Interviewer: The target, a surface-adhesin E family protein from Stenotrophomonas, reads: MIAVLLTLALSTSATTDRWVEVGATVVGGSVYVDKSTVVKSEDGTTVWVKFVGGGERVLGSPLAAEAMARVSFSCSHMTYSVHDVIRRDGAGRPLPPQATDKVDDRTVVPDTIYEALWNATCR

The starting design, a 66-residue minibinder, reads: MREERDEEFVREAEEVRRSLSPEEAIEFMDRFLEEMQRRGASIETMRAVVRIFREHIREAEERAAA

Backbone model:
């Protein structure tokens, strides 16, 4: 007698709308904005972003295959700050944080990925 | 005038990039832009520098792929 209970795995197709592709970095790769993490304030916005496909070179880690960063913008001043960076290697292992991860009030320079991120979050 | 200083930034970027690998150029560009911001360079000049380094990196990667 075979009593097989087929457990239906409820597969959430949550390749969610939350990750929206914004553009490529200087060396290629892709950058995504997590729409679900957007926090708006009077002067700006804070959001989590993800760098993949080798685009992490903008973040200064040659070992990383991907990085997530918590980025805030001063929309009126067109500046950005980076508060947290989480990096993973090609095996998905987390990498240690770097001293250069924190960035305060850097200019959003045209033709950089930060201009694309500014446009997506500050409009 | 700051226009003369801005022209010096562009000239330095053009000169320095020739001696940098793509990886070195990415790292140098970050520091160079930060210095330009600190010294009050115009946005247009910073964009020009970004374009110089992006073109250099792209050309170097295409040469390596051939």
């Amino acid at each position: 007698m075979i009593a097989v209970l087929l457990t239906l795995a409820l597969s959430t197709s949550a390749t969610t709308d939350r990750w929206v592709e914004v553009g490529a970095t200087v060396v290629g790769g892709s950058v995504y904005v997590d729409k679900s993490t957007v926090v708006k304030s009077e002067d700006g916005t804070t959001v989590w972003v993800k760098f993949v496909g080798g685009g992490e070179r903008v973040l200064g880690s040659p070992l990383a295959a991907e990085a997530m960063a918590r980025v805030s913008f001063s929309c009126s001043h067109m500046t950005y700050s980076v508060h947290d960076v989480i990096r993973r290697d090609g095996a998905g292992r987390p990498l240690p944080p770097q001293a250069t991860d924190k960035v305060d009030d850097r200019t959003v320079v045209p033709d950089t990925i930060y201009e694309a991120l500014w446009n997506a979050t500050c409009r | 005038m700051r226009e003369e200083r801005d022209e010096e930034f562009v000239r330095e970027a053009e000169e320095v990039r020739r001696s940098l690998s793509p990886e070195e150029a990415i790292e140098f560009m970050d520091r160079f832009l930060e210095e330009m911001q600190r010294r009050g360079a115009s946005i247009e000049t910073m964009r020009a520098v970004v374009r110089i380094f992006r073109e250099h990196i792209r050309e170097a990667e295409e040469r390596a792929a051939a």

Where do they meet?

Designer: The binder's second and third helices lie against the target's Val26 and Val27 loop, its helical Arg57, and a strand from Asp105 to Thr107 that continues as a loop to Thr112. Every structure and binding change here is a computed prediction, not an observation.

Interviewer: In the binder, does Ile43 to His help or hurt?

Designer: It hurts badly in the prediction, leaving no reliable binding position. Ile43, in the third helix, rests against target Pro110, and a polar ring probably suits that nonpolar surface poorly.

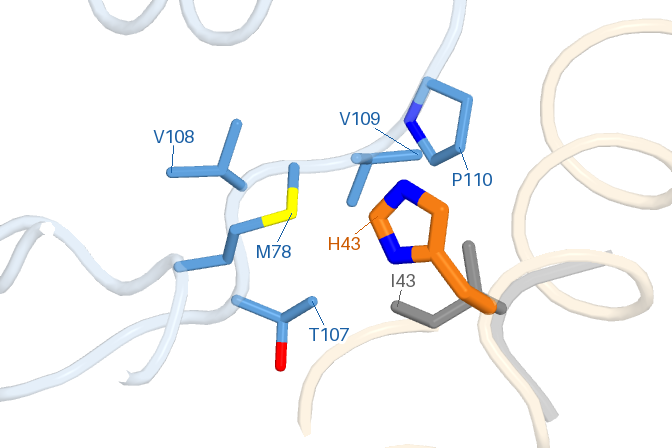
Ile43 to His near target Thr107 and Pro110, with the old side chain gray, the new one orange and target residues blue. Dashes in these pictures mark polar contacts in a single prediction; some don't hold up in repeat predictions, and the text doesn't count them.

Interviewer: Does Gln37 to Asp with Ile43 to Thr give the target a stronger partner?

Designer: No, a far weaker one is predicted, with no dependable placement. Gln37, in the second helix, hydrogen-bonds to the target backbone at Asp105 and Thr107, and to Thr107's side chain. Asp may fall short, while Thr offers target Pro110 less nonpolar surface. Either could be responsible.

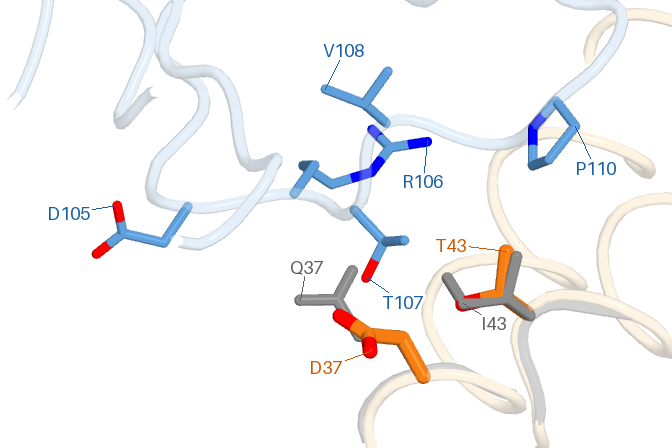
Gln37 to Asp and Ile43 to Thr, overlaid on the earlier pose, near target Asp105, Thr107 and Pro110.

Interviewer: Would I regret ordering Ile26 to Ala with Arg47 to His?

Designer: No, predicted binding improves, making this the running best. His47 stays against target Pro110 and Asp111, trading a salt bridge to Asp111 for a hydrogen bond. Binder Arg51 also loses its bridge there. Ile26 leans on target Val27 and Arg57, whereas Ala only grazes Val26 and Val27. These contacts don't explain the gain.

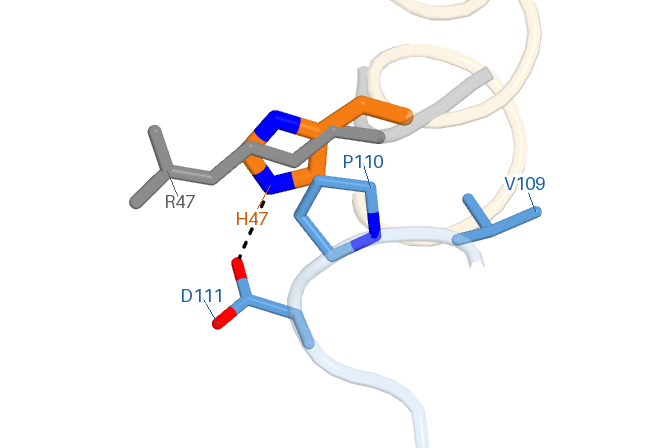
Arg47 to His beside target Pro110 and Asp111.

Interviewer: Is my colleague right that Glu27 to Lys with Arg54 to Ala binds more poorly than the running best?

Designer: Yes, much more poorly in the model, which cannot place it confidently. Binder Arg54 lies against target Val26 and hydrogen-bonds to Asp111's backbone, which Ala's methyl cannot do. The charge reversal beside target Gly60 may also contribute.

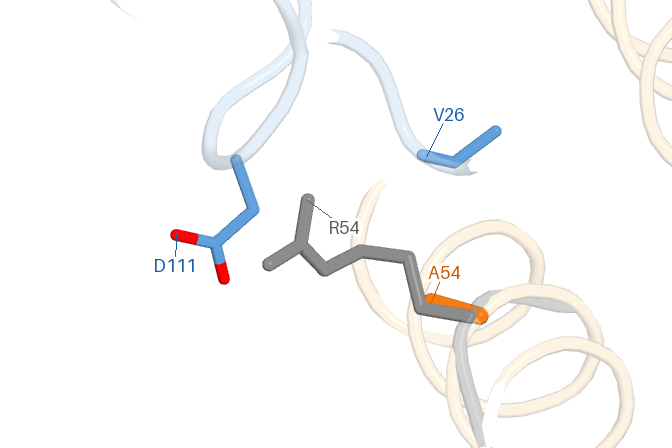
Arg54 to Ala, overlaid on the earlier pose, near target Val26 and Asp111.

Interviewer: Does the mutant with Gln37 to Lys, Ile57 to Val and Glu61 to Val lose affinity?

Designer: Yes, predicted affinity falls sharply, and its position is uncertain. Lys cannot accept hydrogen bonds as Gln does, and brings positive charge near target Arg106. In the third helix, Ile57 contacts target Val26 and Glu61 skims Val26 and Val27, so shorter valines may lose reach.

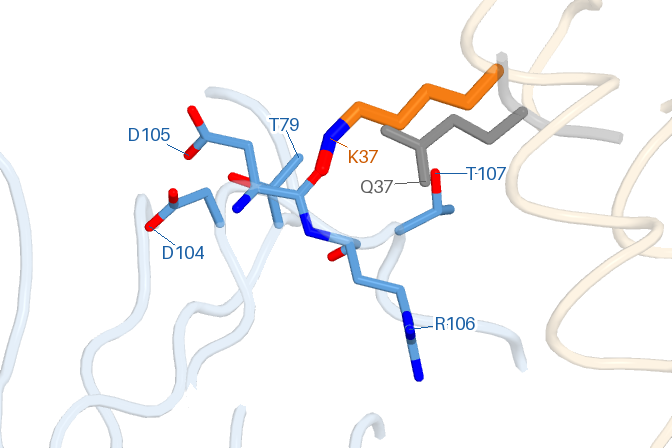
Gln37 to Lys beside target Asp105, Arg106 and Thr107.

Interviewer: Do Glu23 to Ile, Glu34 to Lys and Arg51 to Lys together help or hurt?

Designer: They hurt greatly, with no trustworthy complex predicted. Glu23 sits against target Arg57 and Glu34 against target Arg106, so Lys34 may be repelled. Arg51 only brushes target Asp111. The three effects can't be separated.

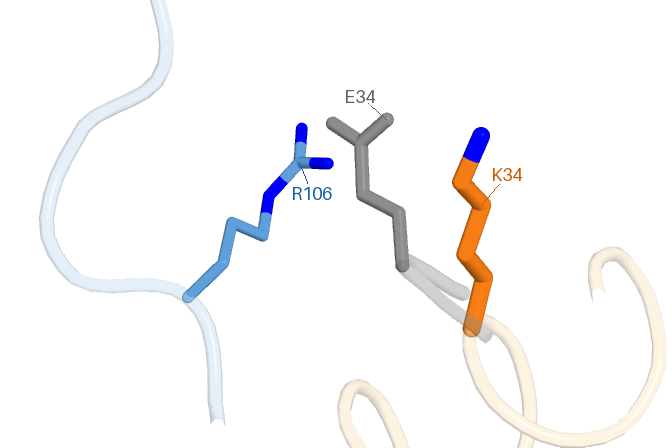
Glu34 to Lys beside target Arg106.

Interviewer: Does Glu24 to Arg with Ala26 to Leu make a stronger partner?

Designer: No, a much weaker one is expected, without a settled position. Glu24 lies at the edge of target Arg57, where another arginine could be repelled. Leu might crowd target Val26 and Val27, although the equally large Ile fits in the starting design.

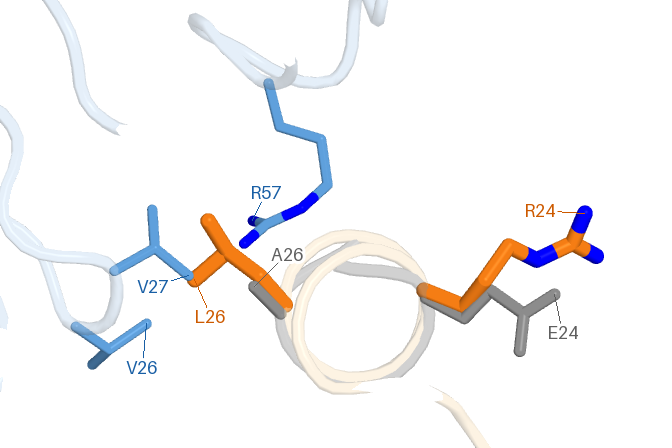
Ala26 to Leu and Glu24 to Arg, overlaid on the earlier pose, near target Val26, Val27 and Arg57.

Interviewer: Would I regret ordering Arg54 to Tyr?

Designer: Probably; predicted binding gets far worse and the placement becomes unreliable. A rigid ring seems unable to replace a flexible chain that runs past target Val26 to hydrogen-bond with Asp111's backbone.

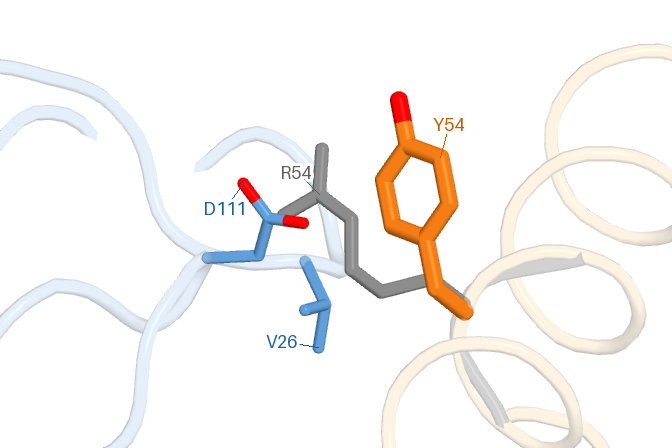
Arg54 to Tyr, overlaid on the earlier pose, near target Val26 and Asp111.

Interviewer: My colleague thinks Glu27 to Ala binds more poorly. Is that true?

Designer: No, modelled binding is comparable, so the running best stands. Glu27 touches target Gly60 and Ala makes no lasting contact, suggesting that this touch matters little.

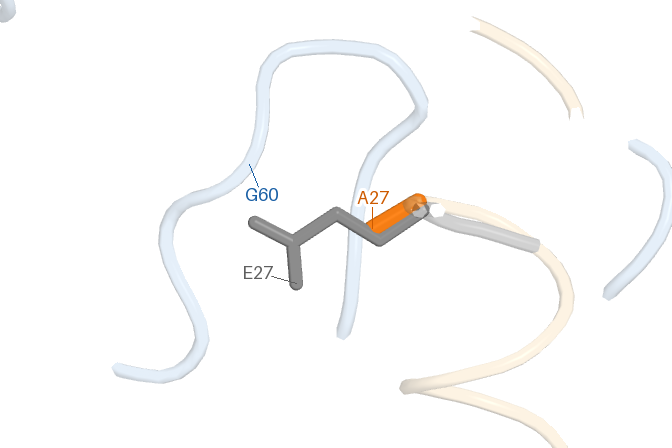
Glu27 to Ala near target Gly60.

Interviewer: Does Pro22 to Glu with His47 to Trp lose affinity?

Designer: Yes, a large loss is predicted, with no clear way to dock. Trp may be too bulky for His47's place against target Pro110 and Asp111. Pro22 only grazes target Val27, but replacing it could alter the start of the second helix.

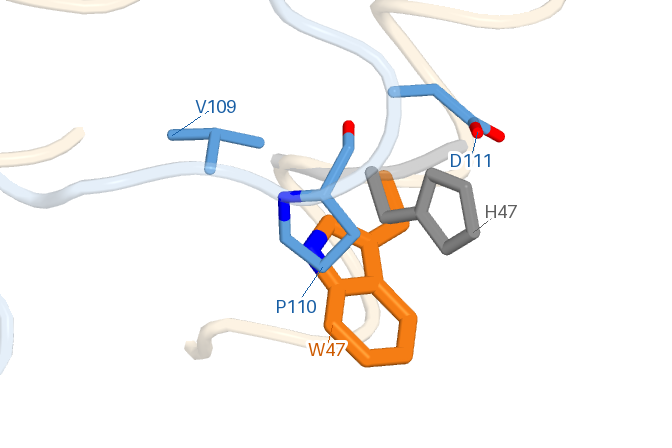
His47 to Trp, overlaid on the earlier pose, near target Pro110 and Asp111.

Interviewer: Do Glu27 to Asp, Leu33 to Met and Gln37 to Glu help or hurt?

Designer: They hurt in the prediction. Met33 meets target Val109 more fully than Leu does, and Asp27 leaves target Gly60 to skim Arg57. Glu37 keeps the hydrogen bonds to target Thr107 but loses the one to Asp105's backbone, plausibly because it lacks Gln's amide donor.

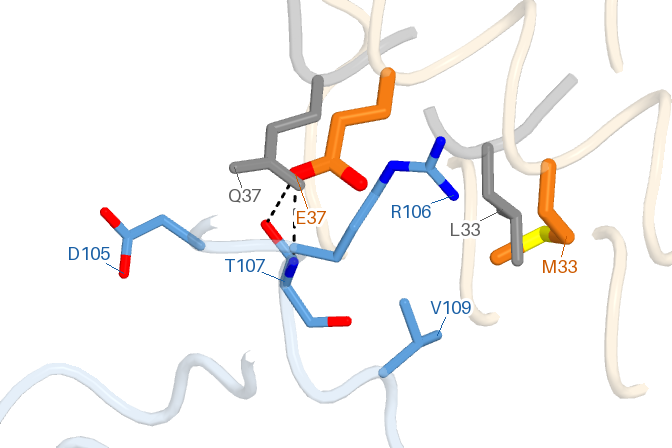
Gln37 to Glu and Leu33 to Met near target Asp105, Thr107 and Val109.

Interviewer: Does Glu23 to Arg give the target a stronger partner?

Designer: Yes, a stronger one is predicted, and it becomes the running best. Glu23 rests against target Arg57, while Arg23 only brushes target Val27 and Gly55. Such light contacts don't account for the improvement.

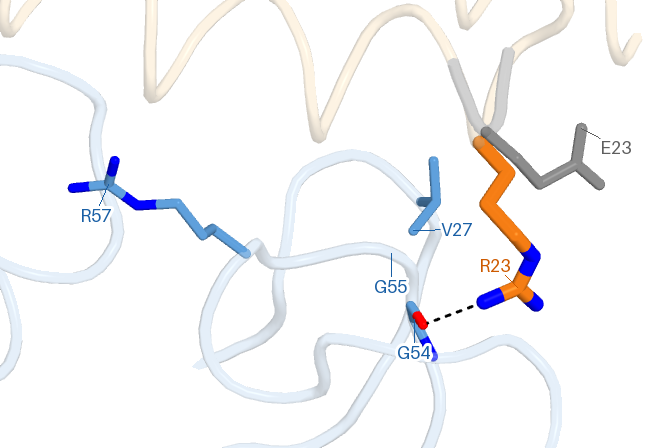
Glu23 to Arg near target Val27, Gly55 and Arg57.

Interviewer: Would I regret ordering Asp30 to Tyr?

Designer: Probably; computed binding is far worse, with no convincing placement. Asp30, midway along the second helix, forms salt bridges with target Arg57 and Arg106. Neutral Tyr cannot, which likely explains the loss.

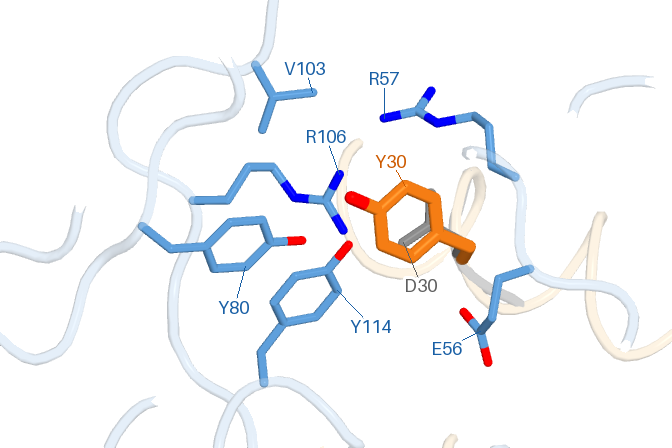
Asp30 to Tyr, overlaid on the earlier pose, near target Arg57 and Arg106.

Interviewer: Does combining Ser19 to Gly, Glu27 to Asp and Arg54 to Lys weaken binding, as my colleague thinks?

Designer: No, predicted binding is comparable, and the running best stays. Lys54 preserves Arg's contact with target Val26 and its hydrogen bond to Asp111's backbone. Position 19, in the first helix, stays off the target, and position 27 swaps a glancing contact with target Gly55 for one with Arg57.

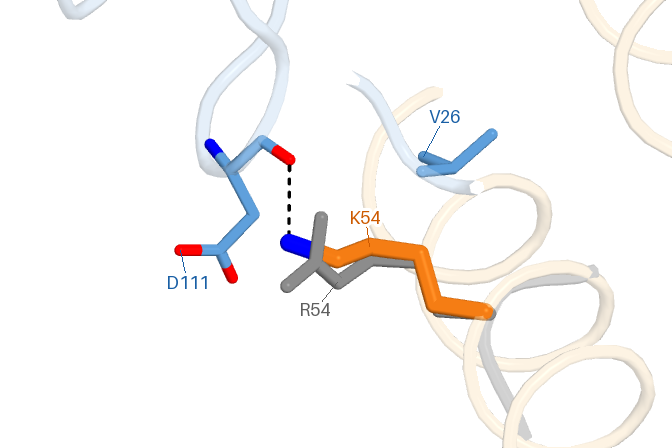
Arg54 to Lys beside target Val26 and Asp111.

Interviewer: Does Gln37 to Asp alone lose affinity?

Designer: Yes, heavily in the model, which finds no reliable position for it. Shorter and lacking a side-chain donor, Asp probably cannot reproduce Gln's hydrogen bonds to target Asp105 and Thr107.

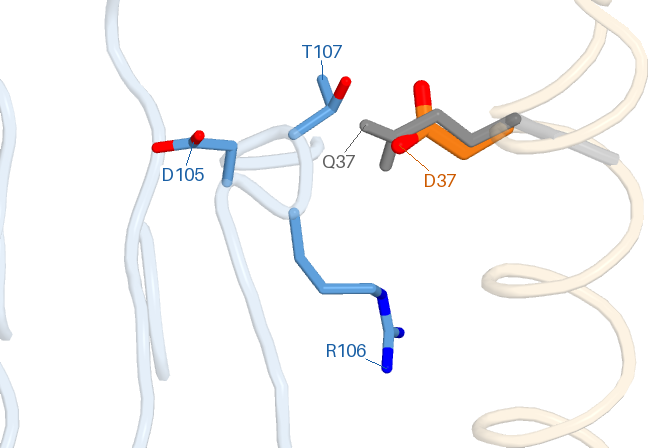
Gln37 to Asp, overlaid on the earlier pose, near target Asp105, Arg106 and Thr107.

Interviewer: Do Phe28 to Met, Arg54 to Lys and Glu61 to Met help or hurt?

Designer: They help in the prediction, giving a new running best. Met61 settles against target Val27, which Glu only grazes, and binder Leu33 gains contact with target Val109. Lys54 keeps Arg's contacts, and position 28 has no steady ones before or after. Better nonpolar packing is a plausible cause, but no mutation is isolated.

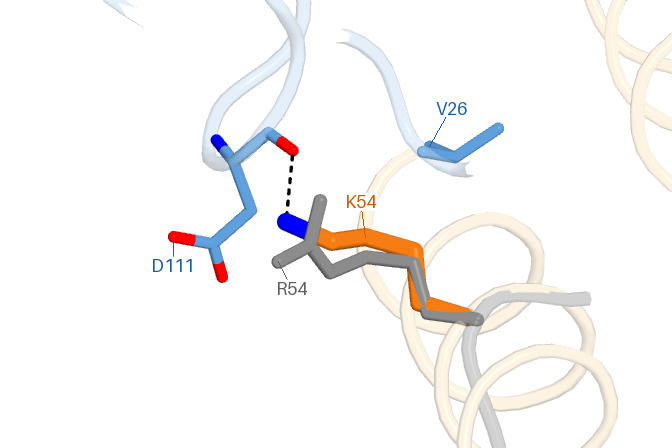
Arg54 to Lys next to target Val26 and Asp111.

Interviewer: Do Pro22 to Ala, Asp30 to Tyr and Gln37 to Glu make a stronger partner?

Designer: No, a weaker one is predicted. Tyr30 hydrogen-bonds to target Glu56 and contacts Arg57 and Tyr114, but the salt bridges are gone. Glu37 again misses target Asp105's backbone, while Ala22, like Pro, skims target Val27. Binder Ile43 gains contact with target Thr107, but Met29 and Leu33 lose theirs with target Val26 and Val109. The losses appear to outweigh the gains.

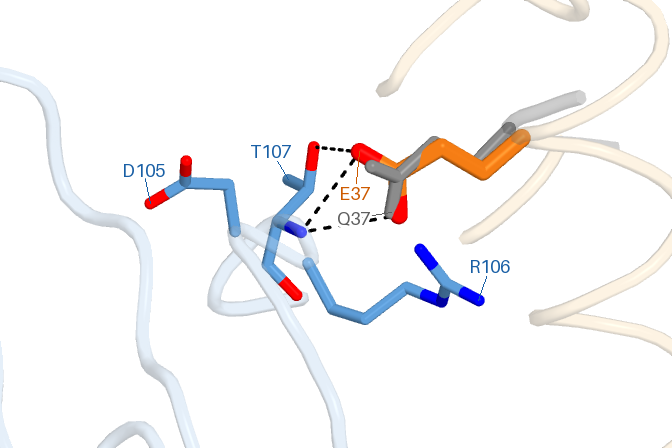
Gln37 to Glu beside target Asp105, Arg106 and Thr107.

Interviewer: Which design is best overall?

Designer: The one carrying Glu23 to Arg, Ile26 to Ala, Phe28 to Met, Arg47 to His, Arg54 to Lys and Glu61 to Met. It is predicted to bind far better than the starting design, with a confidently modelled interface, and reads: MREERDEEFVREAEEVRRSLSPREAAEMMDRFLEEMQRRGASIETMHAVVRIFKEHIREAMERAAA

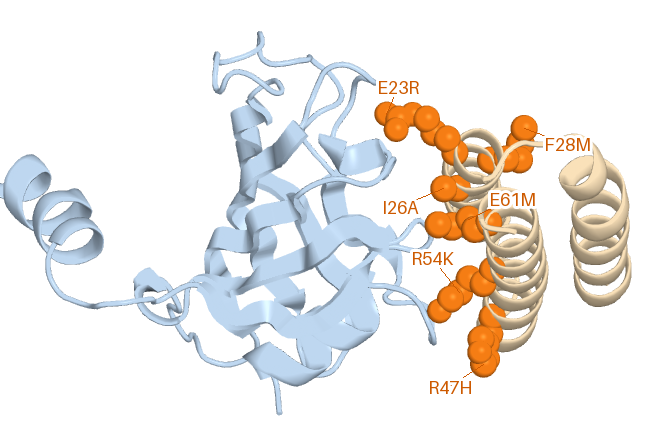
The final complex, with the target pale blue, the binder pale orange and side chains that differ from the start as orange spheres.

Interviewer: What does this target want from a binder?

Designer: The predictions favor Gln37 hydrogen-bonding to the target's strand, acidic residues at 30 and 34 facing its Arg57 and Arg106, and Arg or Lys at 54 reaching its Asp111 backbone. They favor nonpolar cover too: binder Met29, Ile57 and Met61 on the target's Val26 and Val27, and binder Leu33, Ile43, Met46 and Val50 along its loop from Val109 to Thr112. Binder His47 suits target Asp111, Arg is preferred to Glu at 23, and position 27 tolerates Ala.

The clearest things to avoid are Tyr at 30 or 54, Asp at 37 and His at 43. Glu or Lys at 37, Lys at 34 and Trp at 47 also look unfavorable, though each appears only alongside other mutations.